The target was an EF hand protein from Cyclophyllidea.

Target sequence: MAMKQLLLEFDSNKDGVLTLAELRQMSRDLCIPYEEFLKWTRTPWGEELTALPLDTVLECIKVFVTRQMNTKGARDLFKLADVDQSGKLSLAEIKRLLEASDYDIDDEELCAIFRRVDANRDGELDDKEFLDLVRYLIENK

Starting nanobody, numbered sequentially along the chain: EVQLVESGGGLVQTGDSLRLSCAASGSTFSIYSMAWFRQAPGKQRELVARVSYDGNPYYADFAKVRFTISRDTAKQTVYLQMSSLRPEDTAVYYCAVYYLQRDYWGQGTQVTVSS

Computed backbone of the complex, before any changes:
């Protein structure tokens, strides 16, 4: 599921804006620290926002995910991508995560890396295999 | 990159009205906050009014009665309707937008109010 489609599920009144309460729920469900969203609610003009537009939330997540990849925050990324809390990540979940980042990788390259790290060939990665995938992406940037 | 184009300034007399316009371009995402600032010669730039994505306005004290800010979100354009203009309103008026944690500024439009 694309990250934008996932975020639309939190927009209860479908107005394209997520309230602070919806952002708090998103923080719990996606394992993104709520403080990451709060950084975007203040303007240099002294305004404190009570909601963020959906596209602003997408950019916030992009900044966070990219930072975690660059600083080896793989555990936080694993939790964010493991939406069903199965303890394993499918290729689709990993693709959704990377679409939420600044990393630009085509499907064929991602699929090849996935097969390389999927040691038991079950089509899913545990957290250790996911860390290997993230390390590979960083080293090949 | 966001680009701002201001218009509507000019020379008017005390008591006249003017409407300033500012169109933002180069953004593919919603601009959350749009504002007008002004700077008179020898003074610091000061907020006149701002309006957020939901249309909720905020005004500096001097502007609350005589000025109205509005926006057209579809056109990404902000307006400042100025009424009952006074010589002390003479300034360069700047359009500003807040977008993806950055503010962007226009080049300004001169408003001159003669006595």
């Amino acid at each position: 599921m694309a990250m934008k489609q996932l975020l639309l599920e939190f927009d209860s009144n479908k107005d394209g804006v997520l309230t602070l309460a919806e952002l708090r729920q998103m923080s719990r469900d996606l394992c993104i620290p709520y403080e990451e969203f709060l950084k975007w609610t203040r303007t240099p003009w002294g305004e404190e926002l009570t909601a963020l537009p959906l596209d602003t939330v997408l950019e916030c997540i992009k900044v966070f995910v990219t930072r975690q990849m660059n600083t080896k925050g793989a555990r936080d990324l694993f939790k964010l991508a493991d939406v069903d809390q199965s303890g394993k990540l499918s290729l689709a979940e990993i693709k959704r995560l990377l679409e939420a980042s600044d990393y630009d990788i085509d499907d064929e390259e991602l699929c090849a890396i996935f097969r390389r790290v999927d040691a038991n060939r079950d089509g899913e990665l545990d957290d250790k295999e996911f860390l290997d995938l993230v390390r590979y992406l960083i080293e090949n940037k | 990159e966001v680009q701002l184009v201001e218009s509507g300034g000019g020379l008017v007399q005390t008591g006249d009205s003017l409407r300033l316009s500012c169109a933002a371009s180069g953004s593919t995402f919603s601009i959350y906050s749009m504002a007008w600032f002004r700077q008179a010669p020898g003074k610091q730039r000061e907020l006149v009014a701002r309006v957020s994505y939901d249309g909720n306005p905020y005004y500096a004290d001097f502007a609350k009665v005589r000025f109205t800010i509005s926006r057209d979100t579809a056109k990404q354009t902000v307006y400042l309707q100025m009424s009952s203009l006074r010589p002390e309103d003479t300034a360069v008026y700047y359009c500003a937008v807040y977008y993806l944690q950055r503010d962007y500024w226009g080049q300004g439009t001169q408003v001159t109010v003669s006595s």

Nothing here was measured, as every structure and outcome came from computational prediction.

## Mutant 1: positions 33, 34 and 98

The binder took three replacements: serine 33 to asparagine and methionine 34 to leucine in CDR1, and tyrosine 98 to aspartate in CDR3. Predicted binding was weaker than for the starting design, which remained the baseline. Neither sequence could be placed reliably on the target, so there were no contacts to explain the loss.

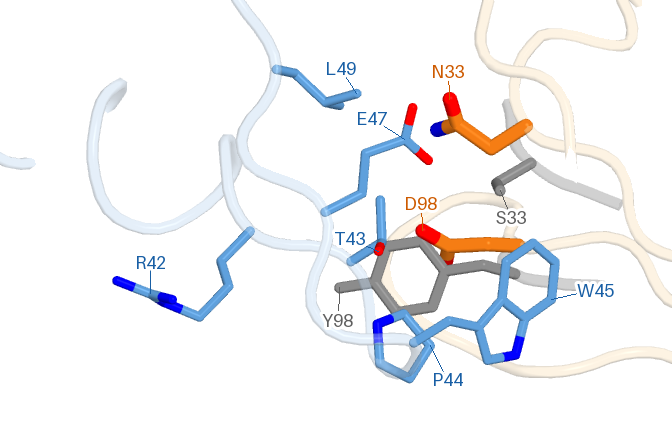
Tyrosine 98 to aspartate and serine 33 to asparagine, with old side chains in gray, new ones in orange, and target residues including Thr43, Pro44 and Trp45 in blue. Dashes in these pictures mark polar contacts in a single prediction; the description keeps to bonds found in a majority of the models.

## Mutant 2: positions 33, 98 and 100

Serine 33 to asparagine and tyrosine 98 to aspartate were repeated, now with leucine 100 to glutamine in CDR3. This mutant was also a poorer predicted binder. Its position on the target stayed uncertain. Both CDR3 replacements traded hydrophobic surface for polar groups, which may have left the loop less to bury.

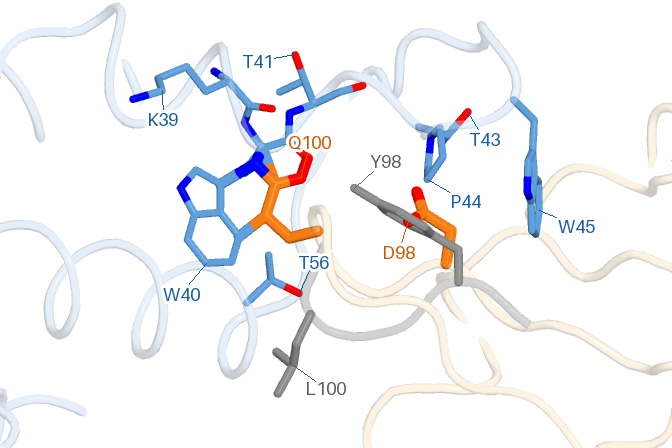
Tyrosine 98 to aspartate and leucine 100 to glutamine, with target Trp40, Pro44, Trp45 and Thr56.

## Mutant 3: positions 97 and 103

In CDR3, valine 97 to alanine was paired with aspartate 103 to threonine. Computed binding was essentially unchanged, and the starting design was kept. Trimming one side chain and removing a negative charge did not yield a dependable binding mode.

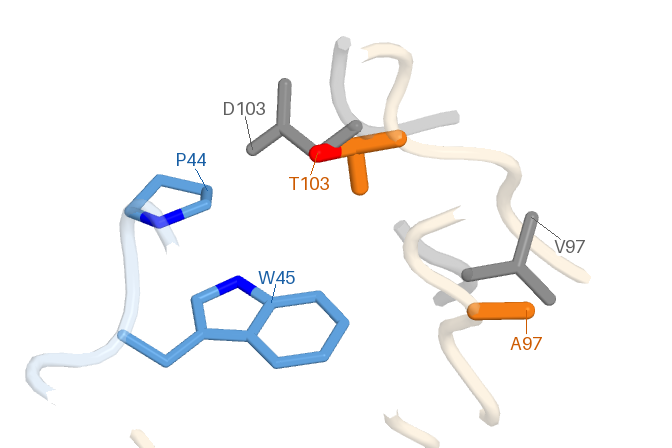
Aspartate 103 to threonine and valine 97 to alanine, with target Pro44 and Trp45.

## Mutant 4: position 53

The only replacement was tyrosine 53 to phenylalanine, in CDR2. Predicted affinity was higher, and this mutant became the baseline.

The nanobody now had a defined position, with its Phe53 against target Val17, Leu49, Leu52 and Pro53. These nonpolar residues lay in and beside the target's strands. Phenylalanine is tyrosine without the hydroxyl, so the likely explanation was that the ring could settle on this patch without pulling a polar group out of water.

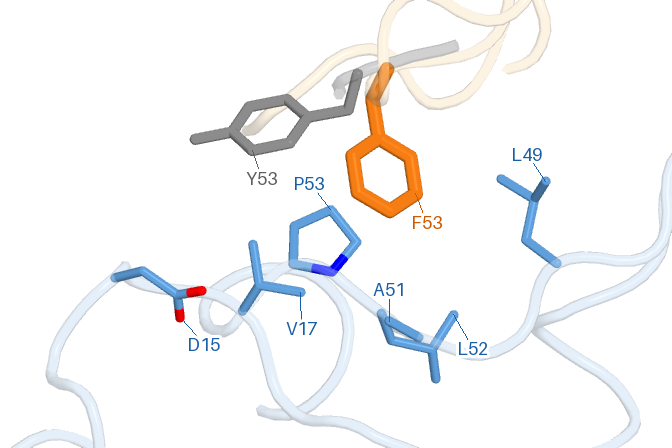
Tyrosine 53 to phenylalanine, with target Val17, Leu49, Leu52 and Pro53.

## Mutant 5: positions 52, 101 and 103

Serine 52 to asparagine in CDR2 came with glutamine 101 to leucine and aspartate 103 to valine in CDR3. Computed binding went down.

In the baseline, binder Ser52 hydrogen-bonded to target Glu47 and rested on target Leu49. The binder's Gln101 lay against target Trp40, while its Asp103 only grazed target Trp45. The mutant could no longer be positioned reliably, so what the new side chains did was unknown.

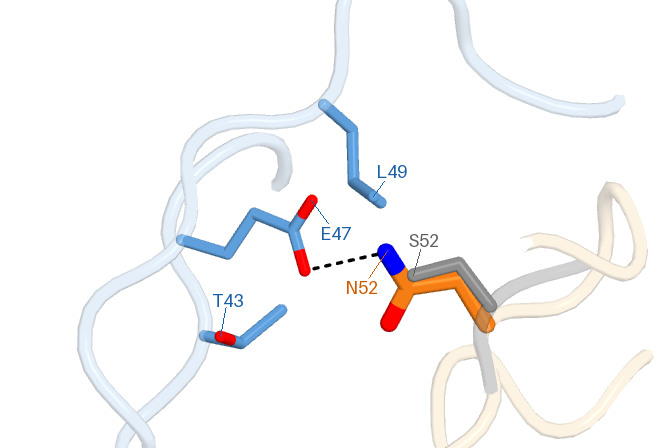
Serine 52 to asparagine, with target Thr43, Glu47 and Leu49.

## Mutant 6: positions 52 and 101

Serine 52 to asparagine and glutamine 101 to leucine were tried with binder Asp103 left intact. The pair was inferior to the baseline by the score, and the binding mode was again undefined. The valine at 103 had therefore not been necessary for a loss. Disturbing the hydrogen bond to target Glu47, the contact with target Trp40, or both could have been responsible.

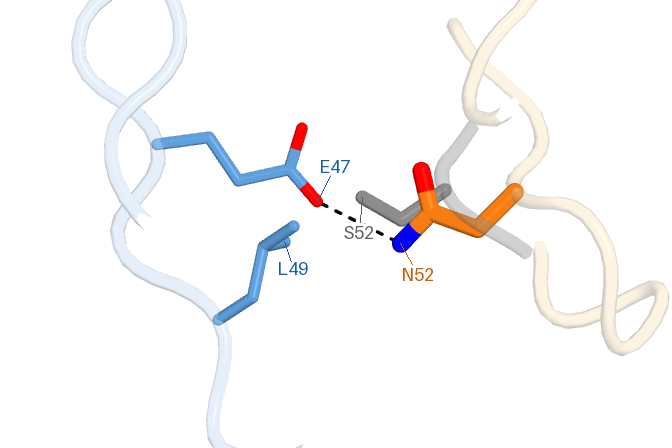
Serine 52 to asparagine, shown with target Glu47 and Leu49.

## Mutant 7: positions 31, 33 and 57

This mutant combined isoleucine 31 to serine and serine 33 to asparagine in CDR1 with proline 57 to isoleucine in CDR2. It was a far better predicted binder, and all three replacements joined Phe53 in the baseline.

Binder Ile31 had made no consistent contact, whereas Ser31 sat against target Pro53 and hydrogen-bonded to target Asp55. At binder position 33, serine's packing with target Trp45 and hydrogen bond to Glu47 gave way to faint contacts with target Thr43, Trp45 and Leu49. Neither residue at binder position 57 steadily touched the target.

Other contacts were redistributed. Binder Phe29 and Ser30 let go of target Asp55, and Ser30 also left target Pro53. In CDR3, Tyr99 gained packing and a hydrogen bond with target Asp55, and Leu100 reached target Thr56. Two hydroxyl-bearing residues around one carboxylate offered a plausible reason for the gain, although no single replacement could be credited.

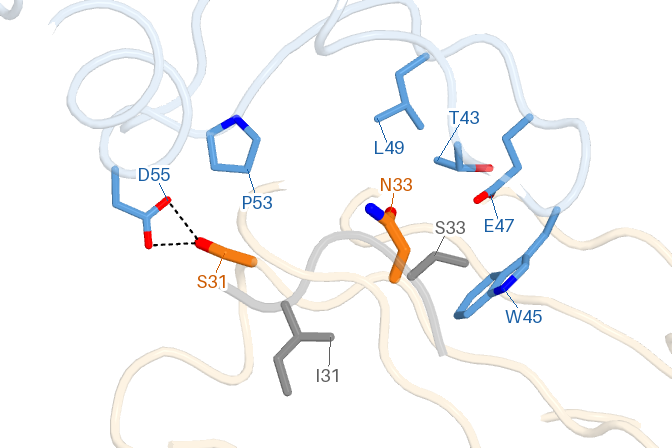
Serine 33 to asparagine and isoleucine 31 to serine, with target Trp45, Glu47, Pro53 and Asp55.

## Mutant 8: position 97

Valine 97 to alanine was tested alone in CDR3. Predicted affinity held about level, and the baseline kept valine. Both residues merely brushed target Trp45, which suggested that the two extra methyl groups of valine added little to the interface.

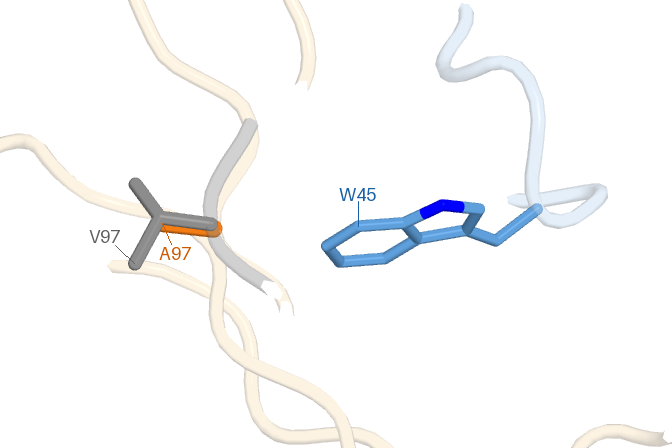
Valine 97 to alanine, with target Trp45.

## Mutant 9: positions 52 and 54

CDR2 received serine 52 to asparagine and aspartate 54 to glutamine. Predicted binding was stronger, and both were carried into the baseline.

Binder Ser52 had by now been only lightly touching target Glu47 and Leu49. The longer Asn52 packed against both and hydrogen-bonded to Glu47. Binder Asp54 had skimmed target Thr50, and Gln54 added similarly light contacts with target Val17 and Ala51.

The gain may have come from the reach of the asparagine amide, from removing a charge beside a nonpolar patch, or from both. Asn52 had also appeared in mutants 5 and 6, which cast suspicion on their Leu101, though they had been built on a different baseline.

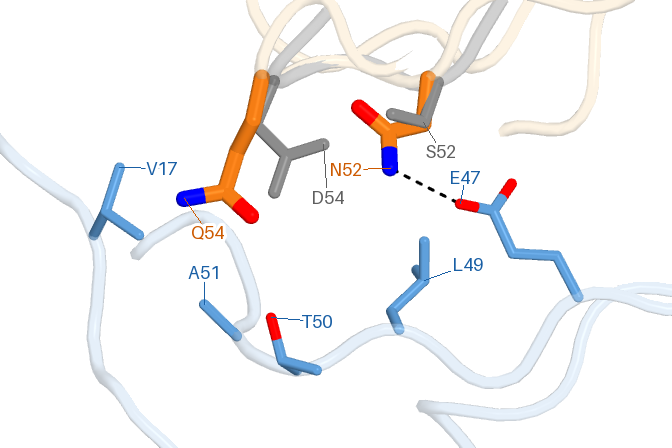
Serine 52 to asparagine and aspartate 54 to glutamine, with target Val17, Glu47, Leu49 and Thr50.

## Mutant 10: positions 31, 33 and 96

Serine 31 to glycine and asparagine 33 to serine in CDR1 were joined by alanine 96 to valine in CDR3. Computed binding went down sharply.

Lacking a side chain, binder Gly31 lost the hydrogen bond to target Asp55 and hardly reached target Pro53. Binder Ser33 packed against target Trp45, as did Val96, like the alanine before it. The binder's Arg50 lost its hydrogen bond to the backbone of that tryptophan, and its Tyr99 stopped packing against target Asp55, although its Phe53 gained target Leu49. The missing hydrogen bonds were a reasonable explanation, but the replacements could not be judged separately.

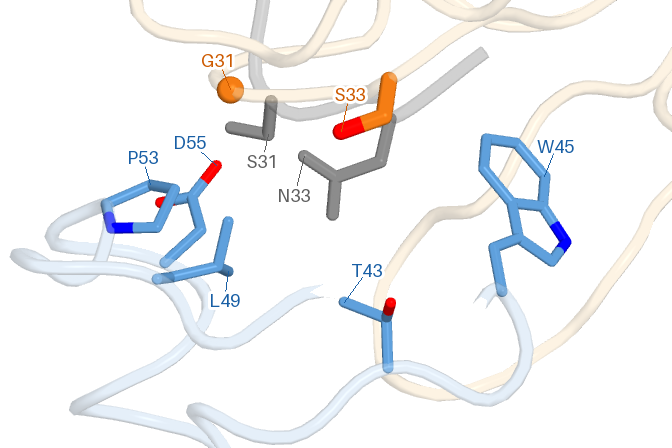
Serine 31 to glycine and asparagine 33 to serine, with target Trp45, Pro53 and Asp55.

## Mutant 11: positions 53, 98 and 100

The replacements were phenylalanine 53 to leucine in CDR2, with tyrosine 98 to glutamate and leucine 100 to aspartate in CDR3. Predicted affinity was much lower.

The nanobody shifted on the target. Its Phe53 had covered target Val17, Ala51, Leu52 and Pro53, but Leu53 met only Leu49. Its Tyr98 had spanned target Thr43, Pro44 and Trp45, of which Glu98 kept only Pro44. Its Leu100 had lain on target Trp40, Thr56 and Glu59, whereas Asp100 touched target Val63 and formed a salt bridge with Arg67.

Binder Ser31 and Arg50 also lost their hydrogen bonds to target Asp55 and Trp45, respectively. New contacts, including a hydrogen bond from binder Tyr99 to target Glu59, apparently could not make up for the lost packing and polar anchors.

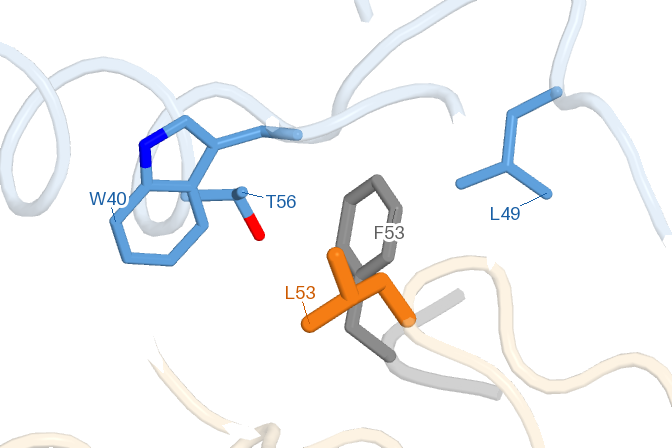
Phenylalanine 53 to leucine, with the old binder laid onto the new pose and target Trp40, Leu49 and Thr56 drawn.

## Mutant 12: positions 35 and 53

Alanine 35 to arginine in CDR1 and phenylalanine 53 to threonine in CDR2 together gave a far poorer predicted binder. No reliable arrangement of the complex emerged. In the baseline, binder Ala35 sat against target Trp45, where a long, charged arginine probably had too little room. Threonine also seemed too small and polar to cover the patch beneath binder Phe53. Either replacement might have been enough.

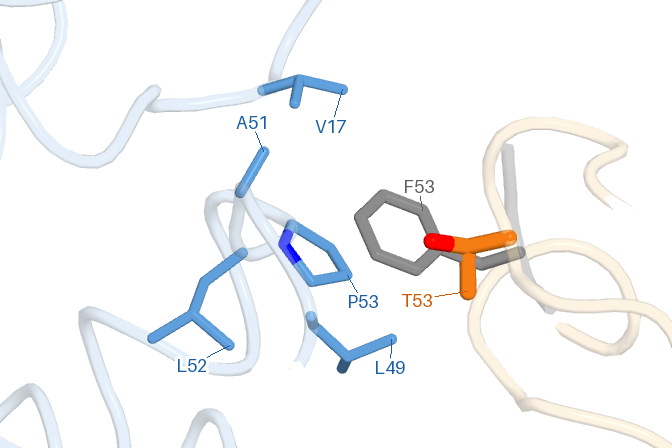
Phenylalanine 53 to threonine, with the mutant laid onto the baseline's pose and target Val17, Ala51, Leu52 and Pro53 drawn.

## Mutant 13: positions 33 and 100

Asparagine 33 to phenylalanine in CDR1 was paired with leucine 100 to histidine in CDR3. By the score, the result was far inferior to the baseline.

The contacts did not readily explain this. Binder Phe33 pressed on target Thr43, Trp45, Glu47 and Leu49, where asparagine had made only light contact. Binder His100 kept leucine's partners and added a hydrogen bond to target Thr56. However, packing was lost between binder Arg50 and target Trp45, and between binder Tyr99 and target Asp55, so the new rings may have displaced useful neighbours.

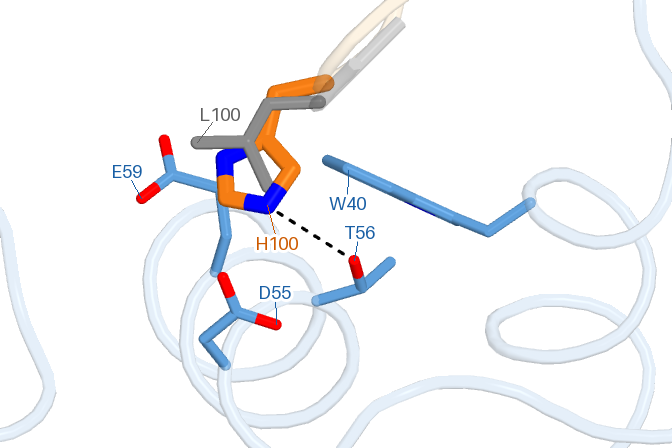
Leucine 100 to histidine, with target Trp40, Asp55, Thr56 and Glu59.

## Mutant 14: positions 31 and 100

With serine 31 to glycine in CDR1 and leucine 100 to valine in CDR3, predicted binding was weaker. Binder Gly31 again made no hydrogen bond to target Asp55, and binder Tyr99 lost both its hydrogen bond and its packing there. The shorter Val100 still met target Trp40 and Glu59 but missed Thr56. Both Gly31 mutants thus pointed to the value of engaging target Asp55, though neither isolated the glycine.

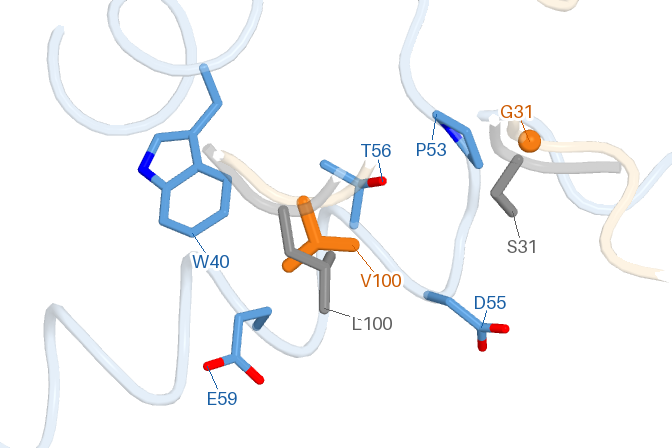
Leucine 100 to valine and serine 31 to glycine, with target Trp40, Pro53, Asp55 and Thr56.

## Mutant 15: positions 50 and 98

Arginine 50 to glycine in CDR2 accompanied tyrosine 98 to threonine in CDR3. Computed binding fell.

Binder Arg50 had formed a salt bridge with target Glu47, hydrogen-bonded to the backbone of target Trp45 and packed against both. Glycine kept only a trace of contact with the tryptophan, and binder Thr98 reached only target Pro44. Binder Leu47 and Tyr58 came onto target Trp45 as binder Phe37 and Ala96 left it. This rearrangement seemed unable to compensate for two large side chains.

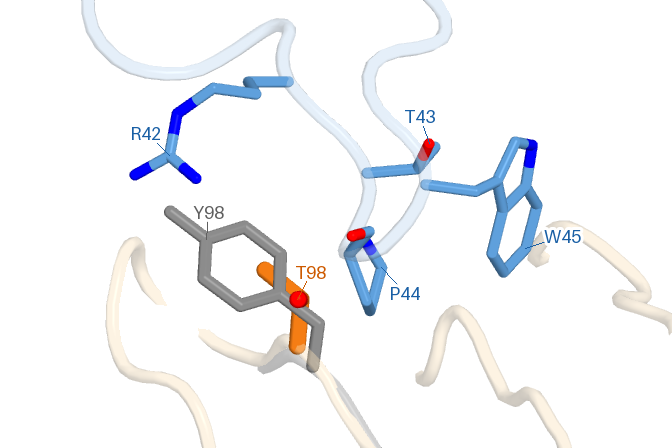
Tyrosine 98 to threonine, with target Arg42, Thr43, Pro44 and Trp45.

## Mutant 16: position 98

Tyrosine 98 to arginine was made alone in CDR3. Predicted binding was much weaker. Arginine lay against target Thr43, Pro44 and Trp45 just as tyrosine had, and binder Phe53 even gained target Leu49, so the contacts did not account for the drop. A flat, neutral ring may have suited the proline and tryptophan better than a flexible, charged chain. That reading also fitted the losses in mutants carrying aspartate, glutamate or threonine here.

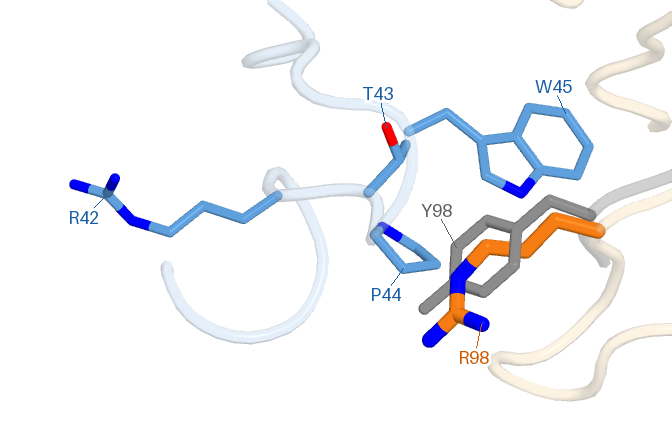
Tyrosine 98 to arginine, with target Arg42, Thr43, Pro44 and Trp45.

## The resulting design

Mutant 9 was the best overall. It carried isoleucine 31 to serine, serine 33 to asparagine, serine 52 to asparagine, tyrosine 53 to phenylalanine, aspartate 54 to glutamine and proline 57 to isoleucine. It was a far better predicted binder than the start, with an interface modelled at moderate confidence.

Final sequence: EVQLVESGGGLVQTGDSLRLSCAASGSTFSSYNMAWFRQAPGKQRELVARVNFQGNIYYADFAKVRFTISRDTAKQTVYLQMSSLRPEDTAVYYCAVYYLQRDYWGQGTQVTVSS

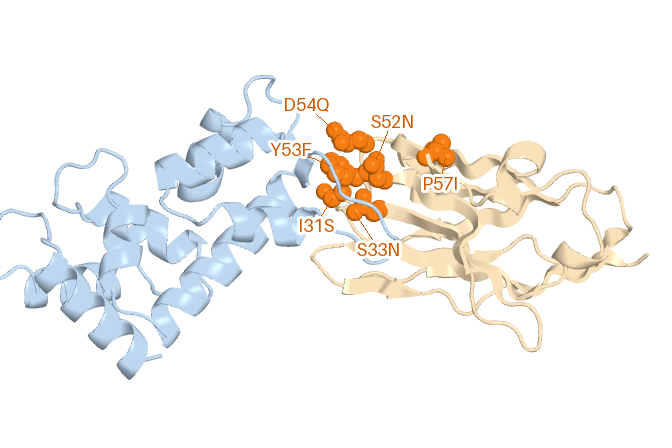
The whole final complex, with the target in pale blue, the binder in pale orange and side chains that differ from the start as orange spheres.

## What the predictions favored

The clearest preferences, each supported by a lone replacement, were for two aromatic binder residues: Phe53 on the target's nonpolar patch of Val17, Ala51, Leu52 and Pro53, and Tyr98 along the target's loop from Thr43 to Trp45.

The rest was inferred from contacts and combined replacements. The predictions favored small side chains at binder positions 35 and 96, which joined framework Phe37 around target Trp45. They favored hydrogen-bond donors facing two acidic residues, with binder Arg50 and Asn52 at target Glu47, and binder Ser31 and Tyr99 at target Asp55. On the target's helices, they favored binder Leu100 across Trp40, Thr56 and Glu59, with binder Gln101 also on Trp40.

Predicted binding suffered in mutants that put a charge at binder position 98, removed the ring at 53 or 98, reduced 31 or 50 to glycine, or replaced Leu100 or Gln101. It also suffered in those with a large ring at 33 or added bulk at 35 or 96. An extra hydrogen bond or salt bridge did not secure a predicted gain when established contacts were lost alongside it.